# Design review: a minibinder against an E. coli transcriptional repressor

The target was the probable [Fe-S]-dependent transcriptional repressor from Escherichia coli O7:K1.

Target sequence: MASLIQVRDLLALRGRMEAAQISQTLNTPQPMINAMLQQLESMGKAVRIQEEPDGCLSGNCKSCPEGKACLREWWALR

Starting binder sequence: SMRDSMLDLLEMIDRAMRRAFAEGLEGSKALRGSLRTISTLVDFMREQVPSKARELARLRAEVRRGIERFDADGAMNALSKIKEIARENI

Predicted structure:
Amino acid sequence: MASLIQVRDLLALRGRMEAAQISQTLNTPQPMINAMLQQLESMGKAVRIQEEPDGCLSGNCKSCPEGKACLREWWALR
Amino acid sequence: SMRDSMLDLLEMIDRAMRRAFAEGLEGSKALRGSLRTISTLVDFMREQVPSKARELARLRAEVRRGIERFDADGAMNALSKIKEIARENI
Repeated sequence: MASLIQVRDLLALRGRMEAAQISQTLNTPQPMINAMLQQLESMGKAVRIQEEPDGCLSGNCKSCPEGKACLREWWALR
Repeated sequence: SMRDSMLDLLEMIDRAMRRAFAEGLEGSKALRGSLRTISTLVDFMREQVPSKARELARLRAEVRRGIERFDADGAMNALSKIKEIARENI
């Protein structure tokens, strides 16, 4: 079971990660990981980054038929 | 353990909220962020302990109301009860 410090340390080691990847790596329920990330963000220690996936075809992801979930959300240390 | 991790996080939120109230930070990102994190934890706790789900929802609303009114006593008392539910049931 992960601590907030372990989440911070994992991000320091790996750079950026999705919450699901952190959850799997630390064997910790994703709602707990989400809460830890939100707390780090509120403390100014972490940021969320939204980016288009590499596999999104040329064009605006907002206009893609699958595009409502087109953006990926990453977390990283500030 | 999941209980220890959750209580550690709730204690960090407790300290952050007390600081924001003491510093007069009405309407702050710190208080709004704390409420968001409490909401995430309460939703998870409601799934883990269905028998406490209504009480947890009520306590979350009390925290929200305390933050909106800048009422430290109300908000911190509700958070203390959320911590007790976690301690006794998680």

The structures and binding effects described here, however plausible, were computed and not measured.

## S5D/M6I/I13S

The first candidate, S5D/M6I/I13S in binder helix 1, was predicted to impair binding relative to the start. Binder S5 had donated or accepted a hydrogen bond at the backbone of target A2, whereas D5 lay against target M36. Exchanging that bond for a charge beside a nonpolar side chain was a plausible cost. Binder I6 still met target M32, and S13, like I13, only grazed target Q39. The starting sequence remained the working design.

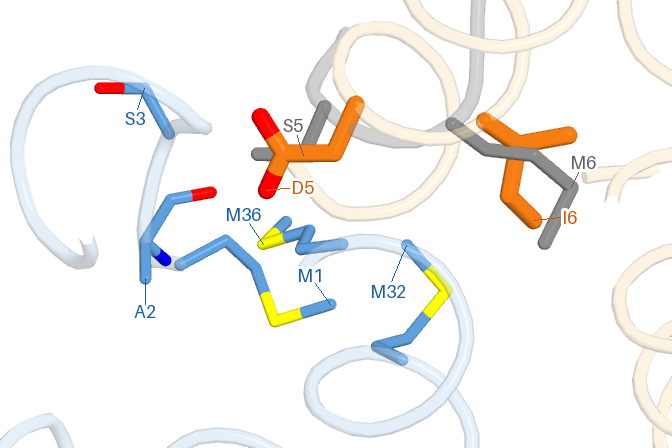
S5D and M6I are shown with target A2, M32 and M36, with old side chains gray, new ones orange and target residues blue. The close-ups each come from a single predicted structure, whose polar contacts are dashed; the text counts only contacts that most of the models share.

## M2I/M6A

M2I/M6A, also in helix 1, was predicted to be neutral. Binder I2 preserved the contact with target M1, but the short A6 hardly reached target M32. Elsewhere, binder S5 met M32 and binder D8 hydrogen-bonded to the backbone of target L4, perhaps compensating. Neither methionine seemed essential, but the mutations were not kept.

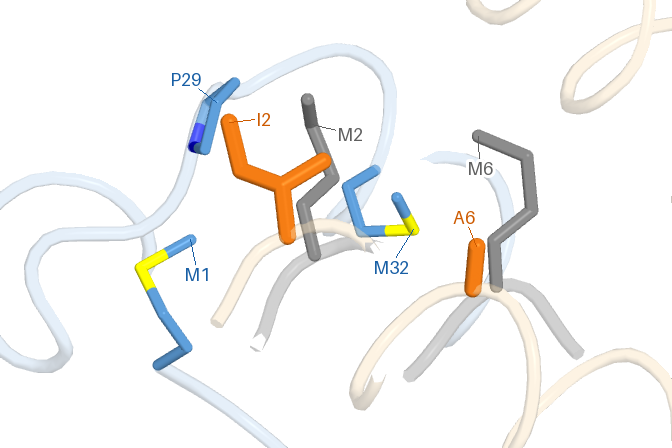
M2I and M6A are shown with target M1, P29 and M32.

## M2Y/M6L/L9N

With M2Y/M6L/L9N, the modelled interaction became far weaker. The binder could not be placed reliably, leaving only the old contacts to interpret. Binder L9 had rested against A35, M36 and Q39 on a target helix, and a polar asparagine probably suited that largely nonpolar patch poorly. The other mutations may have contributed, and all were discarded.

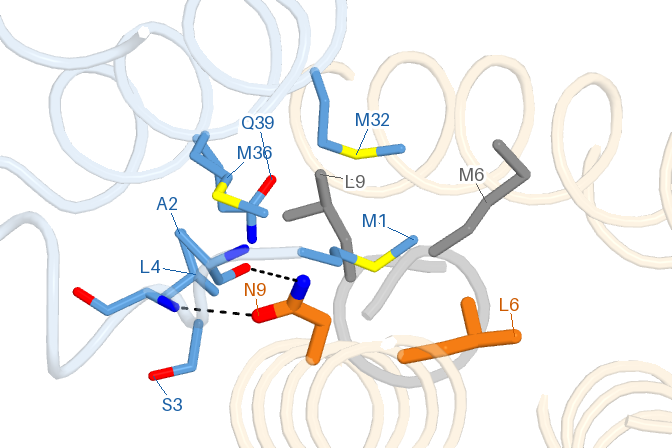
L9N and M6L are shown with target L4, M32, M36 and Q39.

## S1M/M12K

S1M/M12K was predicted to destabilize the complex and was dropped. In helix 1, binder M12 had bridged target L4 and M43, while K12 reached only L4. A charged tip was probably a poor substitute for methionine between these hydrophobic residues. The binder's first residue merely brushed target M1 in either form.

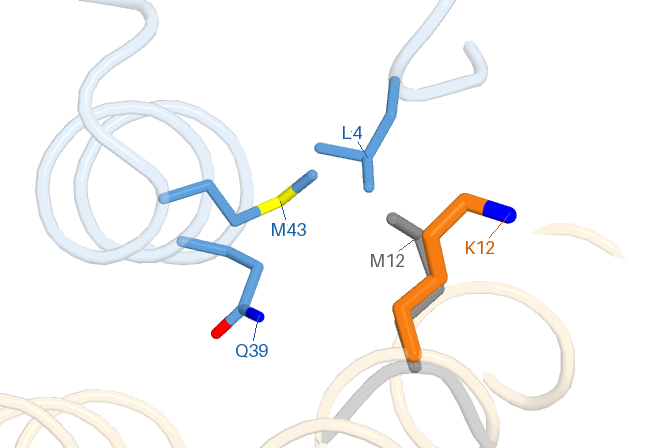
M12K is shown with target L4, Q39 and M43.

## S5Y/R36Y/T40I

The S5Y/R36Y/T40I candidate was expected to be a much weaker binder and was set aside. No dependable bound arrangement emerged. Tyrosine may have been too bulky where binder S5 approached the target backbone. In binder helix 2, isoleucine could not reproduce the side-chain hydrogen bond from T40 to target Q38. Removing binder R36 from beside the similarly charged target R48 did not rescue the combination.

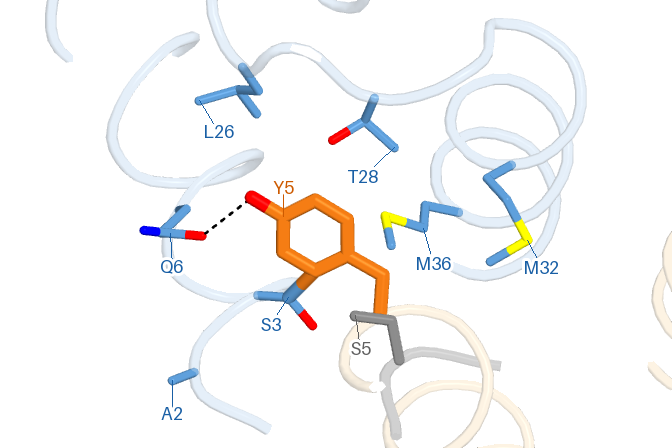
S5Y is shown with target A2, S3, T28, M32 and M36.

## S5A/K83M

S5A/K83M was predicted to improve binding and became the working design. Binder position 5 gave up its hydrogen bond to target A2 and instead nestled against target M1, suggesting that a small nonpolar group served well without the bond. Binder position 83, in helix 4, had no lasting target contact before or after. S5A was therefore the likelier contributor, although it was not tested alone.

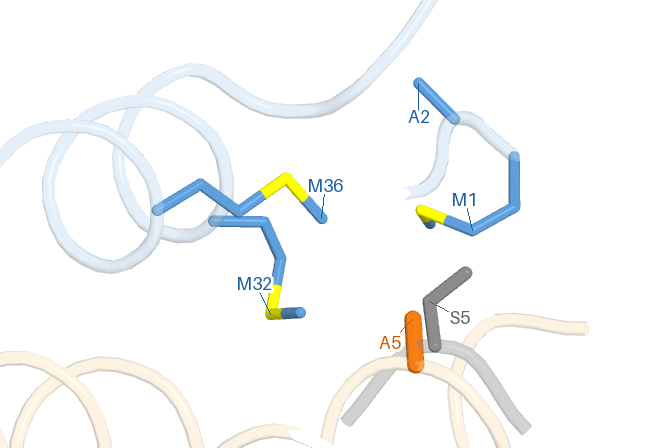
S5A is shown with target M1, A2, M32 and M36.

## T40Q/F44I

The helix 2 pair T40Q/F44I was predicted to be deleterious. Binder F44 had covered target P29, P31 and M32, and the smaller I44 lost P29. Aromatic faces sit well against proline rings, which may explain part of the difference. Binder Q40 still touched target A35 but lacked the hydrogen bond to target Q38. New bonds to Q38 from binder R36 and the G33 backbone apparently did not compensate, and the pair was rejected.

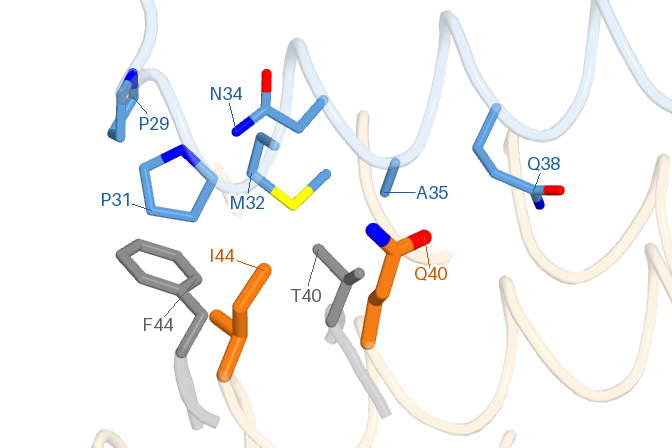
T40Q and F44I are shown with target P29, P31, M32, A35 and Q38.

## M6I/R46M

M6I/R46M left the modelled interaction essentially unchanged and was not adopted. Binder I6 lay against target M32 as methionine had, while position 46 in binder helix 2 made no persistent target contact. This tolerance suggested that M6I had not been the main liability in the first candidate.

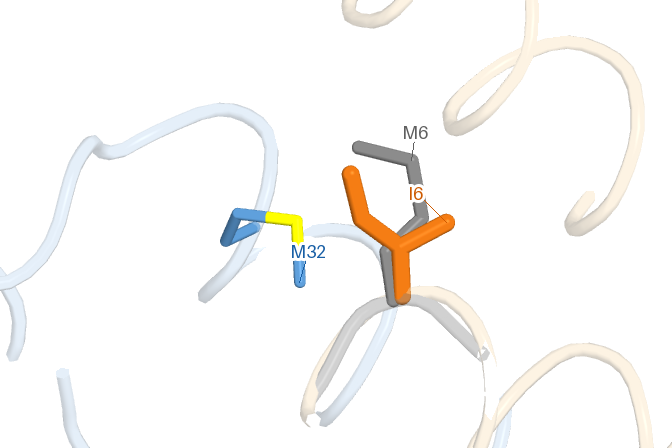
M6I is shown with target M32.

## A5V/L41W

A5V/L41W was predicted to destabilize the complex severely. The binder shifted, with V5 meeting target T28 and M32 instead of M1. Binder L41 had touched target A35, but W41 found no stable partner. Binder M2, M6 and L9 also lost their respective contacts with target M1, M32 and Q39. Added bulk at either mutated site could have displaced the helices, and the working design kept A5 and L41.

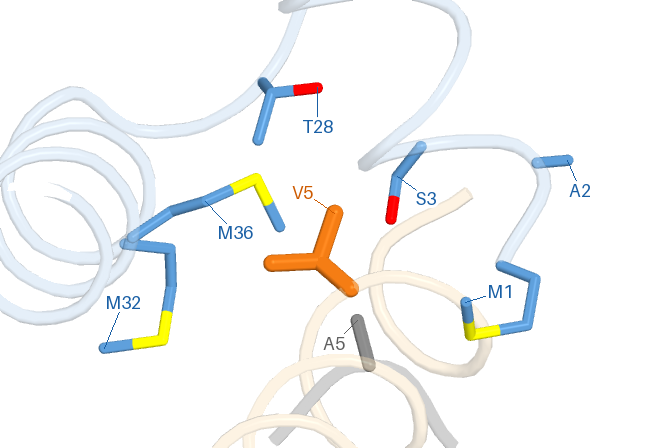
A5V is shown with target M1, T28 and M32.

## M12I/E26P/T37V

M12I/E26P/T37V was predicted to be beneficial, and all three mutations were carried forward. In helix 2, binder T37 had touched target A35 and hydrogen-bonded to Q38. Valine, similar in shape but lacking the hydroxyl, fitted against target A35, Q38 and Q39, plausibly using the glutamines' nonpolar stems. Binder R36 and T40 gained contacts with target Q38 and N34, respectively.

Binder I12 retained target Q39 but lost L4 and M43, so that bridge appeared dispensable, and charge may have been the greater problem with K12. Binder P26 lay in a loop without sustained target contact. No mutation's share was isolated.

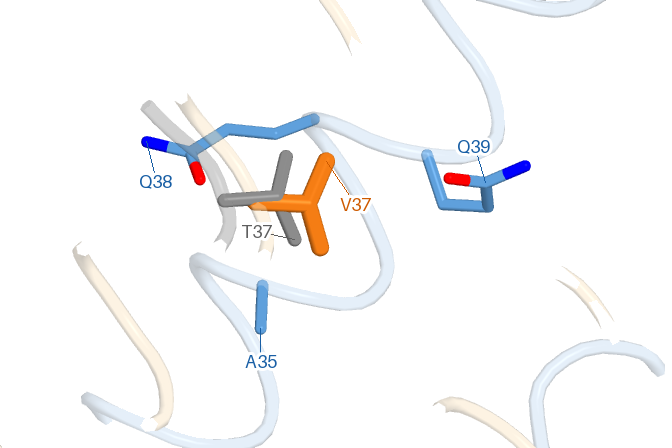
T37V is shown with target A35, Q38 and Q39.

## R36S/V37H

R36S/V37H was predicted to impair binding greatly and was abandoned. Its placement on the target was too uncertain to assign new contacts. Binder R36 had leaned on target Q38, and V37 on target A35, Q38 and Q39. Serine may have been too short to preserve that fit, or histidine too large and polar.

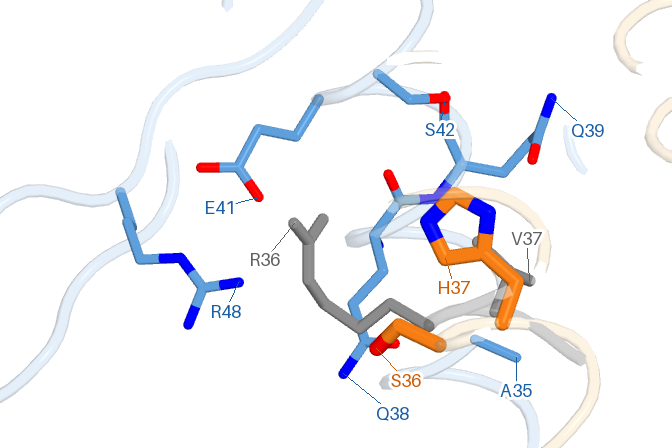
V37H and R36S are shown with target A35, Q38, Q39 and R48.

## I13N/A16R/K29R

With I13N/A16R/K29R, the modelled interaction grew slightly stronger, and this candidate became the working design. In helix 1, binder N13 hydrogen-bonded to target Q39, which I13 had only skimmed. The long binder R16 formed a hydrogen bond to target S42, where alanine had made no consistent contact. Binder position 29, in helix 2, remained unengaged. Binder I12 lost target Q39 and binder V37 lost target A35, possibly limiting the gain.

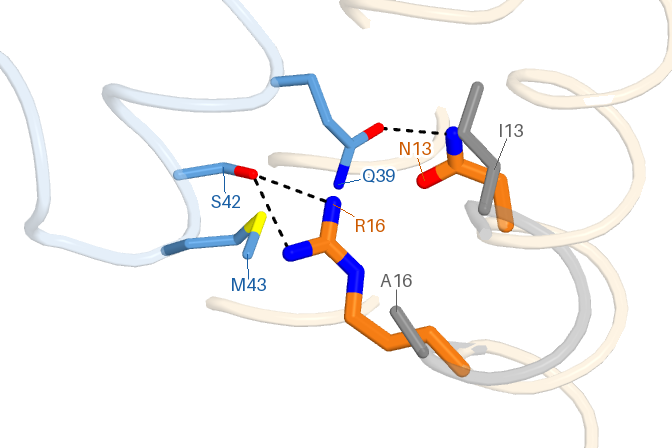
A16R and I13N are shown with target Q39, S42 and M43.

## R16A/M83E/I90L

The predicted effect of R16A/M83E/I90L was neutral, so the working design stood. Returning binder position 16 to alanine removed the bond to target S42, while binder positions 83 and 90 had no regular target partners in either form. The S42 bond thus seemed to matter little, leaving N13 a likelier, though unproven, source of the preceding gain.

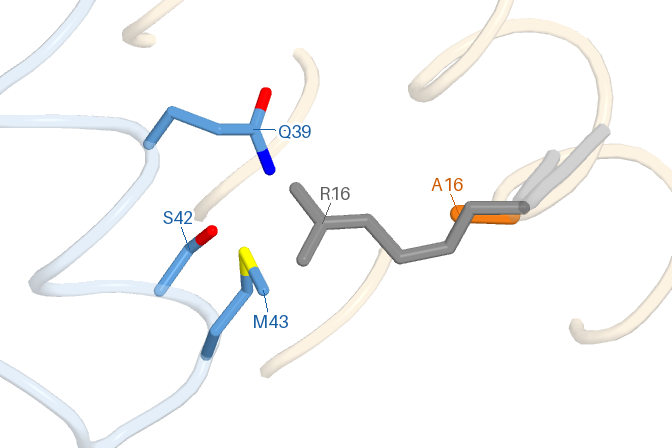
R16A is shown with target Q39, S42 and M43.

## S1Y/R36L/V37T

S1Y/R36L/V37T was expected to give a far weaker binder and was not retained. Binder L36 still met target Q38, but T37 traded valine's close fit against target Q38 and Q39 for a hydrogen bond to Q39. This again suggested a nonpolar preference at position 37. Binder Y1 held no lasting contact, and binder M2 and A5 both lost target M1, although A5 gained target A2. These modest changes did not fully explain so large a decline.

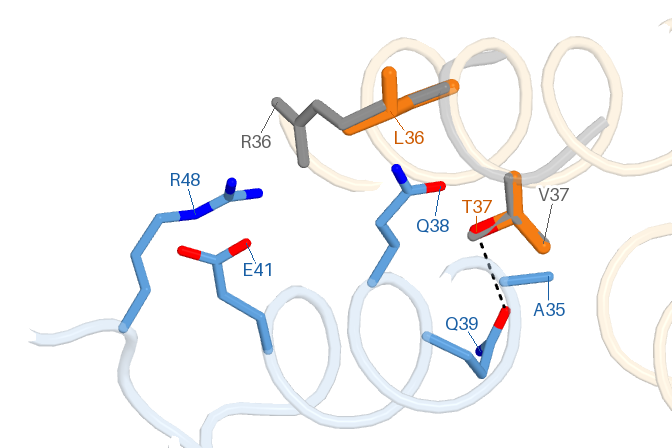
V37T and R36L are shown with target A35, Q38, Q39 and R48.

## S5A/M12I/I13N/A16R/E26P/K29R/T37V/K83M

The best design overall combined S5A/K83M, M12I/E26P/T37V and I13N/A16R/K29R. It was expected to be a far stronger binder than the start, and its interface was modelled with confidence.

Final binder sequence: SMRDAMLDLLEINDRRMRRAFAEGLPGSRALRGSLRVISTLVDFMREQVPSKARELARLRAEVRRGIERFDADGAMNALSKIMEIARENI

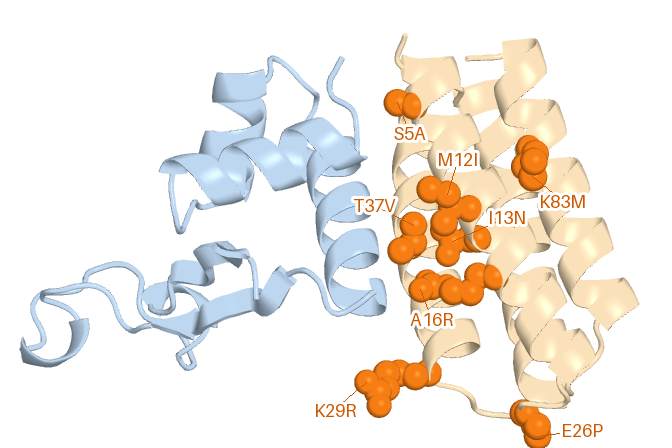
The final complex is shown with the target pale blue, the binder pale orange and side chains that differ from the start as orange spheres.

The predictions favored a mostly nonpolar face across binder helices 1 and 2. On helix 1, this meant a small A5 beside target M1 and a hydrophobic L9 against target M36 and Q39, with N13 offering Q39 a possibly helpful hydrogen bond. On helix 2, it meant a compact, nonpolar V37 against target Q38 and Q39, the T40 hydroxyl bonded to target Q38, an aliphatic L41 against target M32 and A35, and an aromatic F44 over target P29, P31 and M32. Binder positions 2, 6 and 16 were more forgiving.

The predictions disfavored candidates with bulk or charge at binder position 5, polarity at 9 or 37, lysine at 12, tryptophan at 41, or replacements for T40 and F44. Every candidate lacking R36 also fared much worse, despite that residue's proximity to target R48. Because the mutations came in groups, each of these preferences remained an inference.